Q: The target is a helix-turn-helix protein from Alphaproteobacteria, and the binder is a nanobody.

Target: MSITAAQCRAARGLIGWSQGDLCEAADVGRATLANFELEKSTPYERTLRDVRAALESAGVMFIDQNGNGPGVRLRDRTKGT

Starting nanobody: QVQLVESGGGLVQAGASLRLSCAASGSTLSKPTHVMGWYRQAPGKQRELVAAILVISGFTNYADSVKGRFTISRDRAKNMVYLQMNSLKPEDTAVYYCNFAESWLPDAPESWGQGTQVTVSS

Predicted structure:
């Protein structure tokens, strides 16, 4: 499932990542990510999956459908082992 | 492979403070997904997360029971993670384990320290 530019910006903010951090984690070019977040271009589907997966690996959960559109939240790490 | 060594535990009175330290060696904490944290386990209970930090960004997450009392921090240059524990309560008594994980995901590869005892007397 693809993410939106707005979700990407919000997710980075939740976990304190710069665009550079996300680029490193997702193995995505800086210009590609910057243009995506500025809504100047839509990257290939594989690139969007890589961006999404990197953010999920850092604790972000994406909300793809609700009555108010897509959103993001933090994954709860506080569970019993 | 990351090796973790905890220190700083001990016996203290309720209301006191302790600072735990965890030294990581054997690899660098170099990826934005890398997580370090502290877990604790009291006798007869399951191990529970106390605090976690994304090492590169400094983003933190805390168990509700310790919010406002405990602070996790890191020193990236020294590969150290710390847990400042203020206003300690008897229910904080546990073995505290340092943890490293390659990501926030539950199945991510991880490493554990051997643990340090914290005992809080009333």
């Amino acid at each position: 499932m693809s993410i939106t530019a707005a979700q990407c910006r919000a997710a980075r903010g939740l976990i304190g990542w710069s665009q550079g951090d996300l680029c490193e984690a997702a193995d995505v070019g800086r210009a590609t990510l910057a243009n995506f977040e500025l809504e100047k271009s839509t990257p290939y589907e594989r690139t969007l999956r890589d961006v999404r997966a990197a953010l999920e690996s850092a604790g972000v959960m994406f909300i793809d459908q609700n009555g108010n559109g897509p959103g993001v939240r933090l994954r709860d790490r506080t569970k019993g082992t | 492979q990351v090796q973790l060594v905890e220190s700083g535990g001990g016996l203290v009175q309720a209301g006191a403070s302790l600072r735990l330290s965890c030294a990581a060696s054997g690899s660098t904490l170099s990826k934005p997904t890398h997580v370090m944290g502290w877990y604790r386990q009291a006798p007869g209970k399951q191990r529970e997360l106390v605090a976690a930090i994304l090492v590169i960004s400094g983003f933190t997450n805390y168990a509700d029971s310790v919010k406002g009392r405990f602070t996790i921090s890191r020193d990236r240059a020294k590969n150290m993670v710390y847990l400042q524990m203020n206003s300690l309560k008897p229910e904080d008594t546990a073995v505290y384990y340092c943890n490293f994980a390659e990501s926030w995901l539950p199945d991510a590869p991880e490493s554990w320290g051997q643990g340090t005892q914290v005992t809080v007397s009333s």

Where do they meet?

A: On a patch of target helices and loops that includes the C-terminal tail. Every structure and outcome here is computed, and none is measured. Numbering runs sequentially along each chain, with no antibody scheme. Each candidate is made from, and compared with, the best design so far, called the reference.

Q: What does F59R do, in CDR2?

A: Computed binding goes up. Phe59 lies against target Leu14, Ile15 and Leu74. Arginine gives up Leu14 but adds a hydrogen bond to the target's Ala58 backbone, so its long stem and polar tip probably both contribute. This becomes the reference.

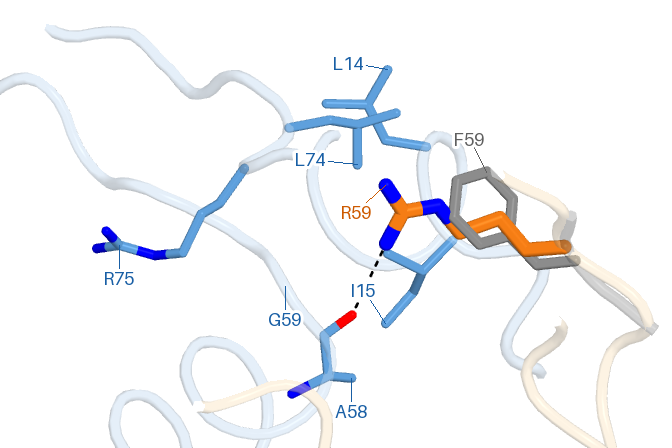
F59R, with the old side chain gray, the new one orange, and target residues including Ile15, Ala58 and Leu74 blue. Only one of the repeated predictions is pictured each time, with dashes for its possible hydrogen bonds; the text goes by what most predictions agree on, which may be fewer bonds.

Q: What about T33S in CDR1, with R59K and N61P in CDR2?

A: Predicted affinity is far lower, and the nanobody cannot be placed reliably. In the reference, Thr33 touches target Trp17, Arg59 bonds to target backbone, and Asn61 meets target Asp76 and Arg77. Disturbing any of these could matter.

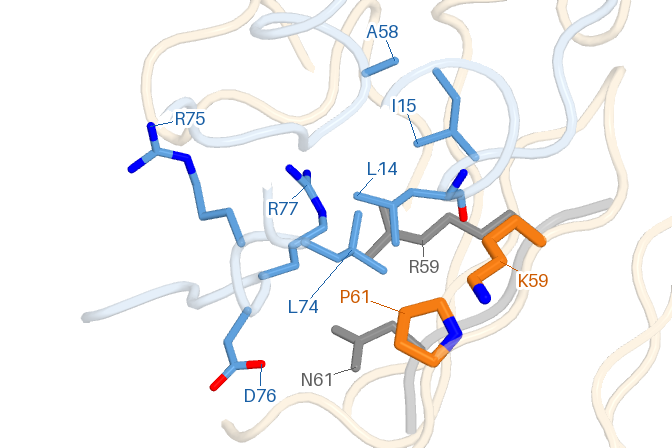
R59K and N61P near target Ala58, Leu74, Asp76 and Arg77.

Q: And T33L, with P106D and E110N in CDR3?

A: They are predicted to strengthen binding, and all are kept. Leu33 reaches beyond target Trp17 to Ala25, Ser57 and Ala58, a largely nonpolar patch suited to leucine. Where Pro106 only grazes the tail, aspartate hydrogen-bonds to the side chain and backbone of target Thr78. Asn110 loses the glutamate's salt bridge to target Lys79. No single mutation can take the credit.

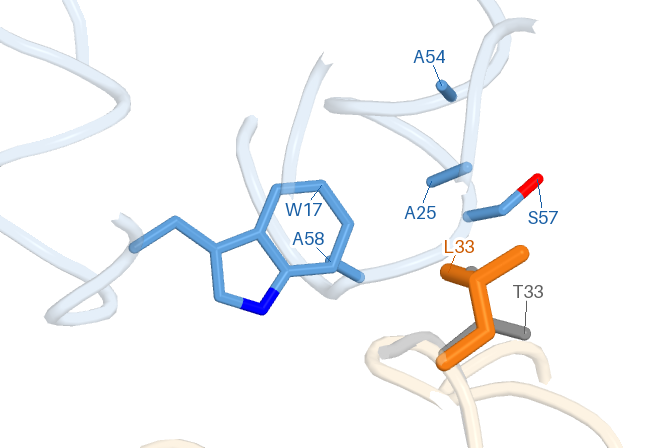
T33L beside target Trp17, Ala25, Ser57 and Ala58.

Q: How do L33F, R59G and the CDR3 mutation S103N fare?

A: By the model, this candidate is much less likely to bind, and it has no trustworthy structure. Glycine removes the Arg59 side chain, phenylalanine may crowd Leu33's patch, and asparagine may fit poorly where Ser103 meets target Ser57. Their effects cannot be separated.

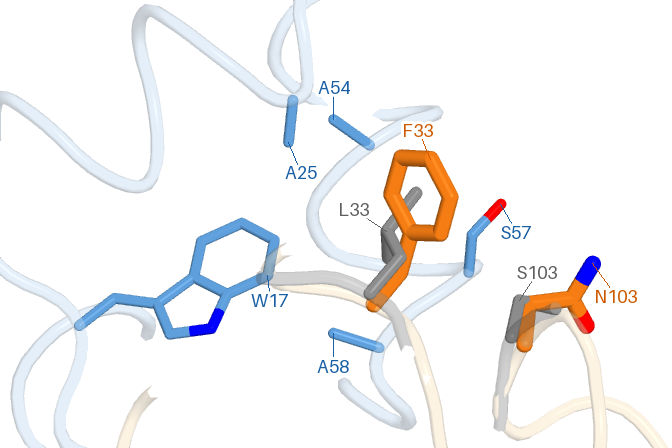
L33F and S103N near target Trp17, Ala25 and Ser57.

Q: What about S57D, in the nanobody's CDR2?

A: Computed binding goes down sharply. The serine hydrogen-bonds to the target's Ile15 backbone and rests on Gly16. Aspartate bonds to target Trp17 instead, while binder Pro32 loses its hold on that residue. Unlike serine, aspartate cannot donate a hydrogen bond to a backbone carbonyl, which may contribute.

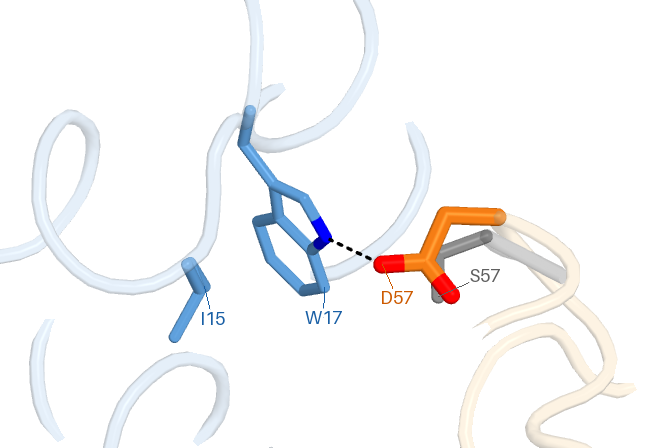
S57D near target Ile15 and Trp17, with the old binder laid onto the new pose.

Q: And next door, I56R?

A: Predicted affinity is higher. Ile56 hardly reaches target Asp21, whereas arginine forms salt bridges with Asp21 and Glu24. A long, positive side chain seems to suit this acidic helix face, and Arg56 joins the reference.

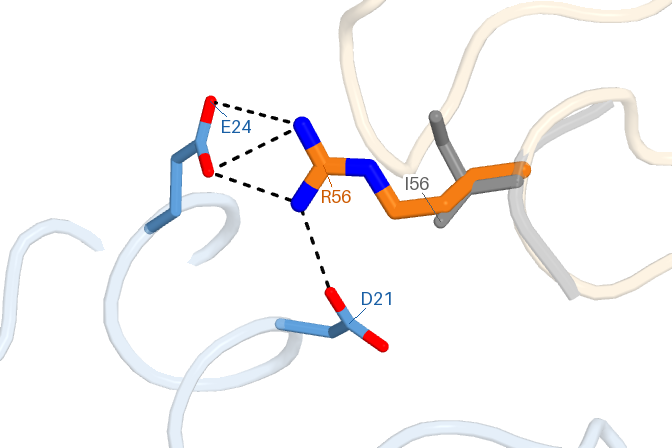
I56R beside target Asp21 and Glu24.

Q: What happens with L54P, also in CDR2?

A: It is computed to be highly unfavorable. Leu54 leans on target Trp17, but proline makes no lasting contact, and the hydrogen bonds from binder Pro32 to Trp17 and binder Ser57 to target Ile15 disappear. Proline may distort the base of the loop.

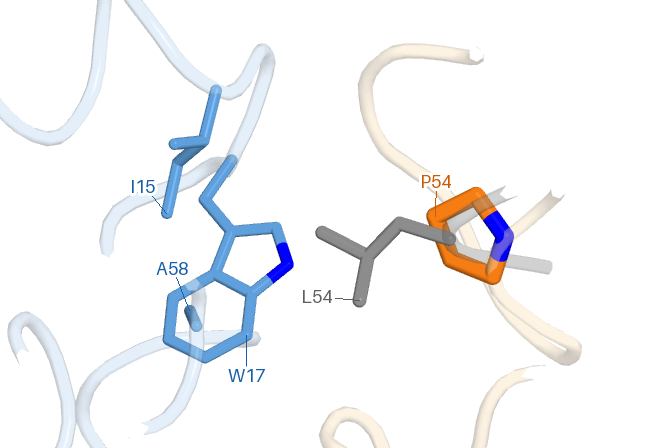
L54P near target Ile15, Trp17 and Ala58.

Q: How about V35Y, in CDR1?

A: It is predicted to weaken binding greatly. Val35 only brushes target Arg77, and with tyrosine no dependable complex emerges. There may be no room for a ring.

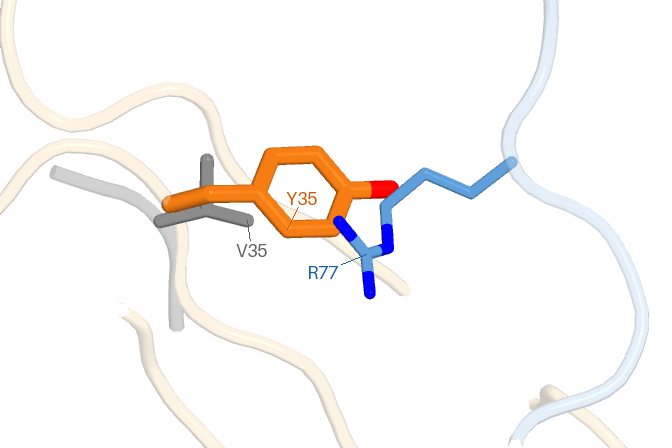
V35Y near target Arg77, with the variant laid onto the earlier design's pose.

Q: What if L33V and R56G come with L105R, in CDR3?

A: Computed binding falls steeply. Val33 retains only target Trp17 from the leucine's patch, and Gly56 loses the salt bridges. Arg105 still touches target Ser57 but brings positive charge near target Arg75. Each is a plausible cost.

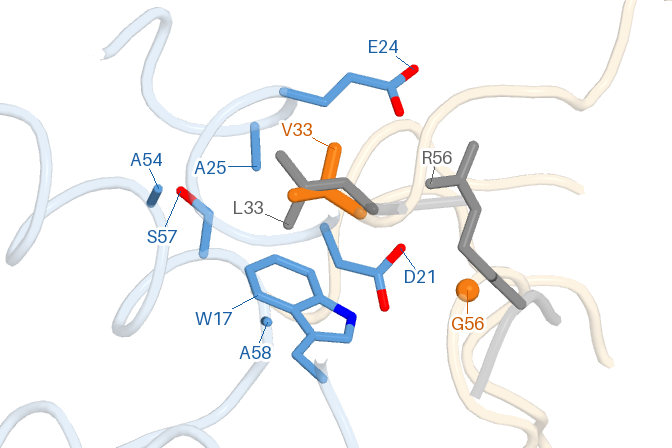
L33V and R56G near target Trp17, Asp21, Glu24 and Ala25.

Q: And T60A, in CDR2?

A: Predicted affinity is about the same. Neither threonine nor alanine keeps steady contact with the target, which probably explains it. The reference retains Thr60.

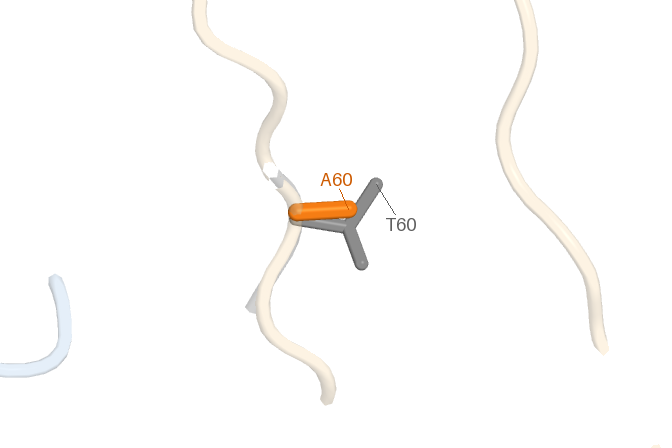
T60A, with no target residue close enough to be drawn.

Q: What does N99L do, in CDR3?

A: The nanobody becomes far less likely to bind, by the model. Asn99 skims target Arg77, leucine has no stable target contact, and binder Tyr39 loses its hydrogen bond to Arg77. These small changes do not fully explain so large an effect.

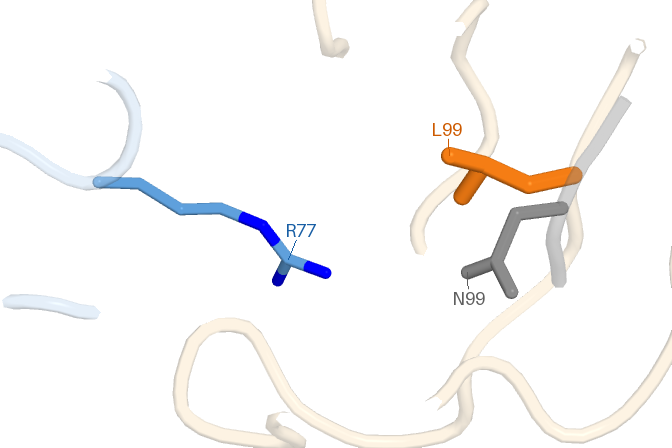
N99L near target Arg77.

Q: What about S57K in the nanobody?

A: Computed binding goes down. Lysine gains a salt bridge to target Asp21 but gives up the serine's bond to target Ile15, and binder Pro32 no longer bonds to target Trp17. The new charge pair apparently does not compensate.

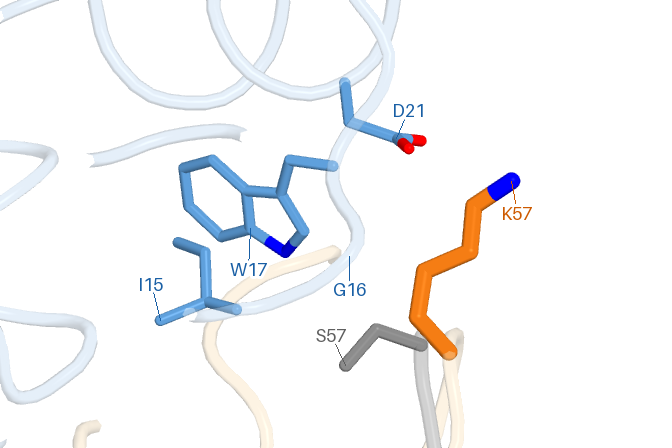
S57K among target Ile15, Gly16, Trp17 and Asp21.

Q: How do L33R, V35I and L105D do together?

A: Predicted affinity is much lower. Arg33 bonds to the target's Ala25 backbone but loses Ala58, Ile35 has no steady contact, and Asp105 adds a hydrogen bond to target Ser57 and a salt bridge to Arg75. Meanwhile, binder Arg59 lets go of target Ala58 and Leu74. That shift, or a charge in the nonpolar patch, may outweigh the new bonds.

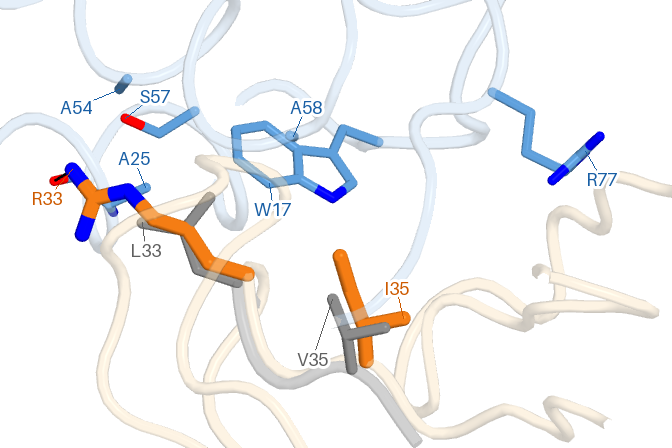
L33R and V35I near target Trp17, Ala25, Ala58 and Arg77.

Q: And the nanobody mutation S57N?

A: It is computed to be strongly unfavorable. Asparagine bonds to the target backbone at Gly16 instead of Ile15, and binder Pro32 again loses its bond to target Trp17. Since asparagine is neutral, size or geometry seems to matter here beyond charge.

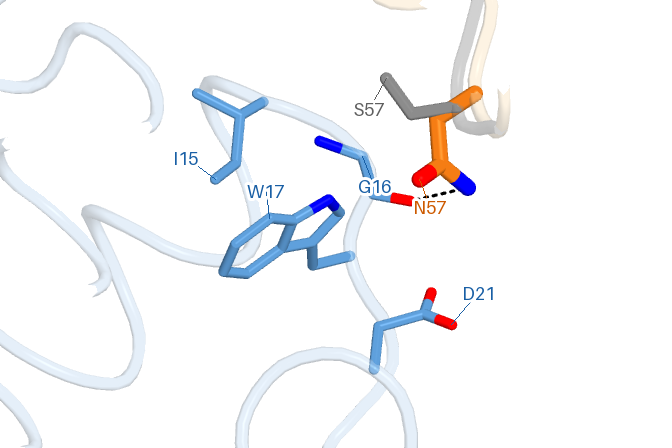
S57N beside target Ile15, Gly16 and Trp17.

Q: What about S57T at the same position?

A: It is predicted to weaken binding. Threonine preserves the serine's contacts with target Ile15 and Gly16 and also touches Trp17. The contacts show no clear cause, though the extra methyl may crowd the loop.

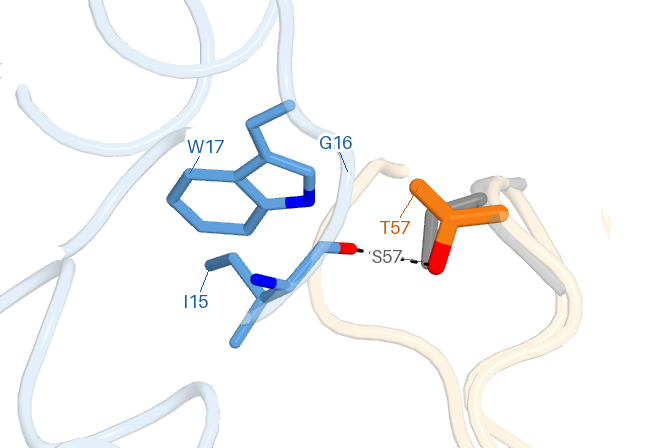
S57T beside target Ile15, Gly16 and Trp17.

Q: How does N61Y fare?

A: Predicted affinity is lower. Asn61 touches target Asp76 and bonds to the Arg77 backbone. Tyrosine instead settles on target Leu74, while binder Arg59 loses Leu74 and its bond to target Ala58. The ring appears to compete with the arginine for space.

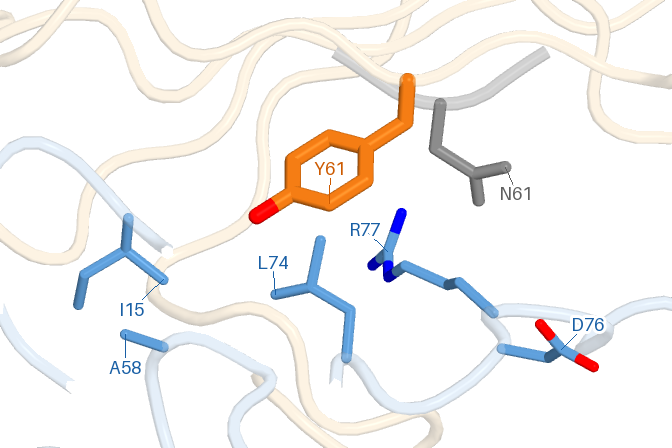
N61Y near target Leu74, Asp76 and Arg77.

Q: And S57D, R59K and S103N together?

A: Computed binding goes down greatly, leaving no credible arrangement from which to read new contacts. All the replaced residues hydrogen-bond to the target in the reference. S57D is already very unfavorable alone, so the share of the others is unknown.

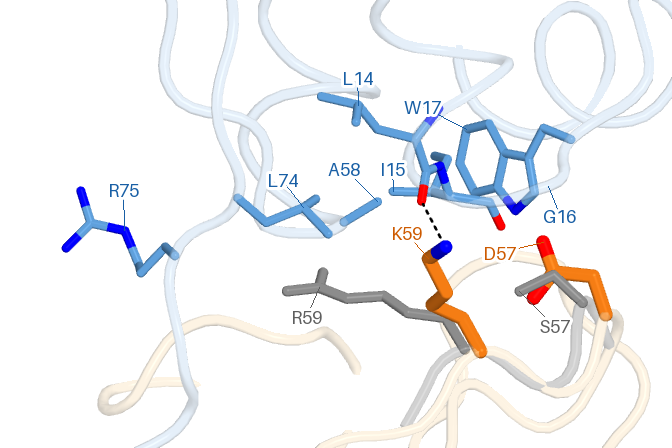
R59K and S57D near target Ile15, Trp17, Ala58 and Leu74.

Q: Which design is best overall?

A: The one carrying T33L, I56R, F59R, P106D and E110N. Its predicted affinity is far higher than the starting nanobody's, and its interface is modelled with confidence.

Final nanobody: QVQLVESGGGLVQAGASLRLSCAASGSTLSKPLHVMGWYRQAPGKQRELVAAILVRSGRTNYADSVKGRFTISRDRAKNMVYLQMNSLKPEDTAVYYCNFAESWLDDAPNSWGQGTQVTVSS

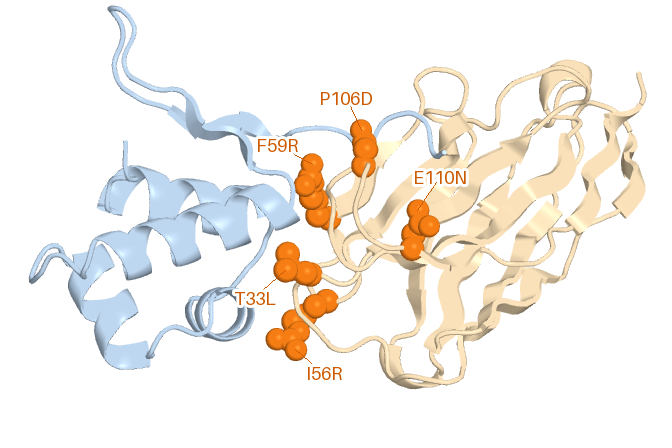
The final complex, with the target pale blue, the binder pale orange, and side chains that differ from the start as orange spheres.

Q: What does this target want from a binder?

A: The predictions favor nonpolar packing around target Trp17, supplied by binder Pro32, Leu33 and Leu54. They favor arginine at binder position 56, facing target Asp21 and Glu24, and at 59, where it both packs and bonds to backbone. Binder position 57 does best as a small serine against the target's Ile15 and Gly16.

Binder Trp104, never varied, spans the target from Ser57 and Ala58 to Arg75 and Arg77. Along the tail, binder Tyr39, Asn61 and Asp106 supply hydrogen bonds, although the benefit of Asp106, like that of Leu33, is seen only in combination.

The predictions argue against proline at binder position 54, larger side chains at 57, tyrosine at 35 or 61, and leucine at 99. They also disfavor new salt bridges that come at the expense of existing hydrogen bonds to the target's backbone.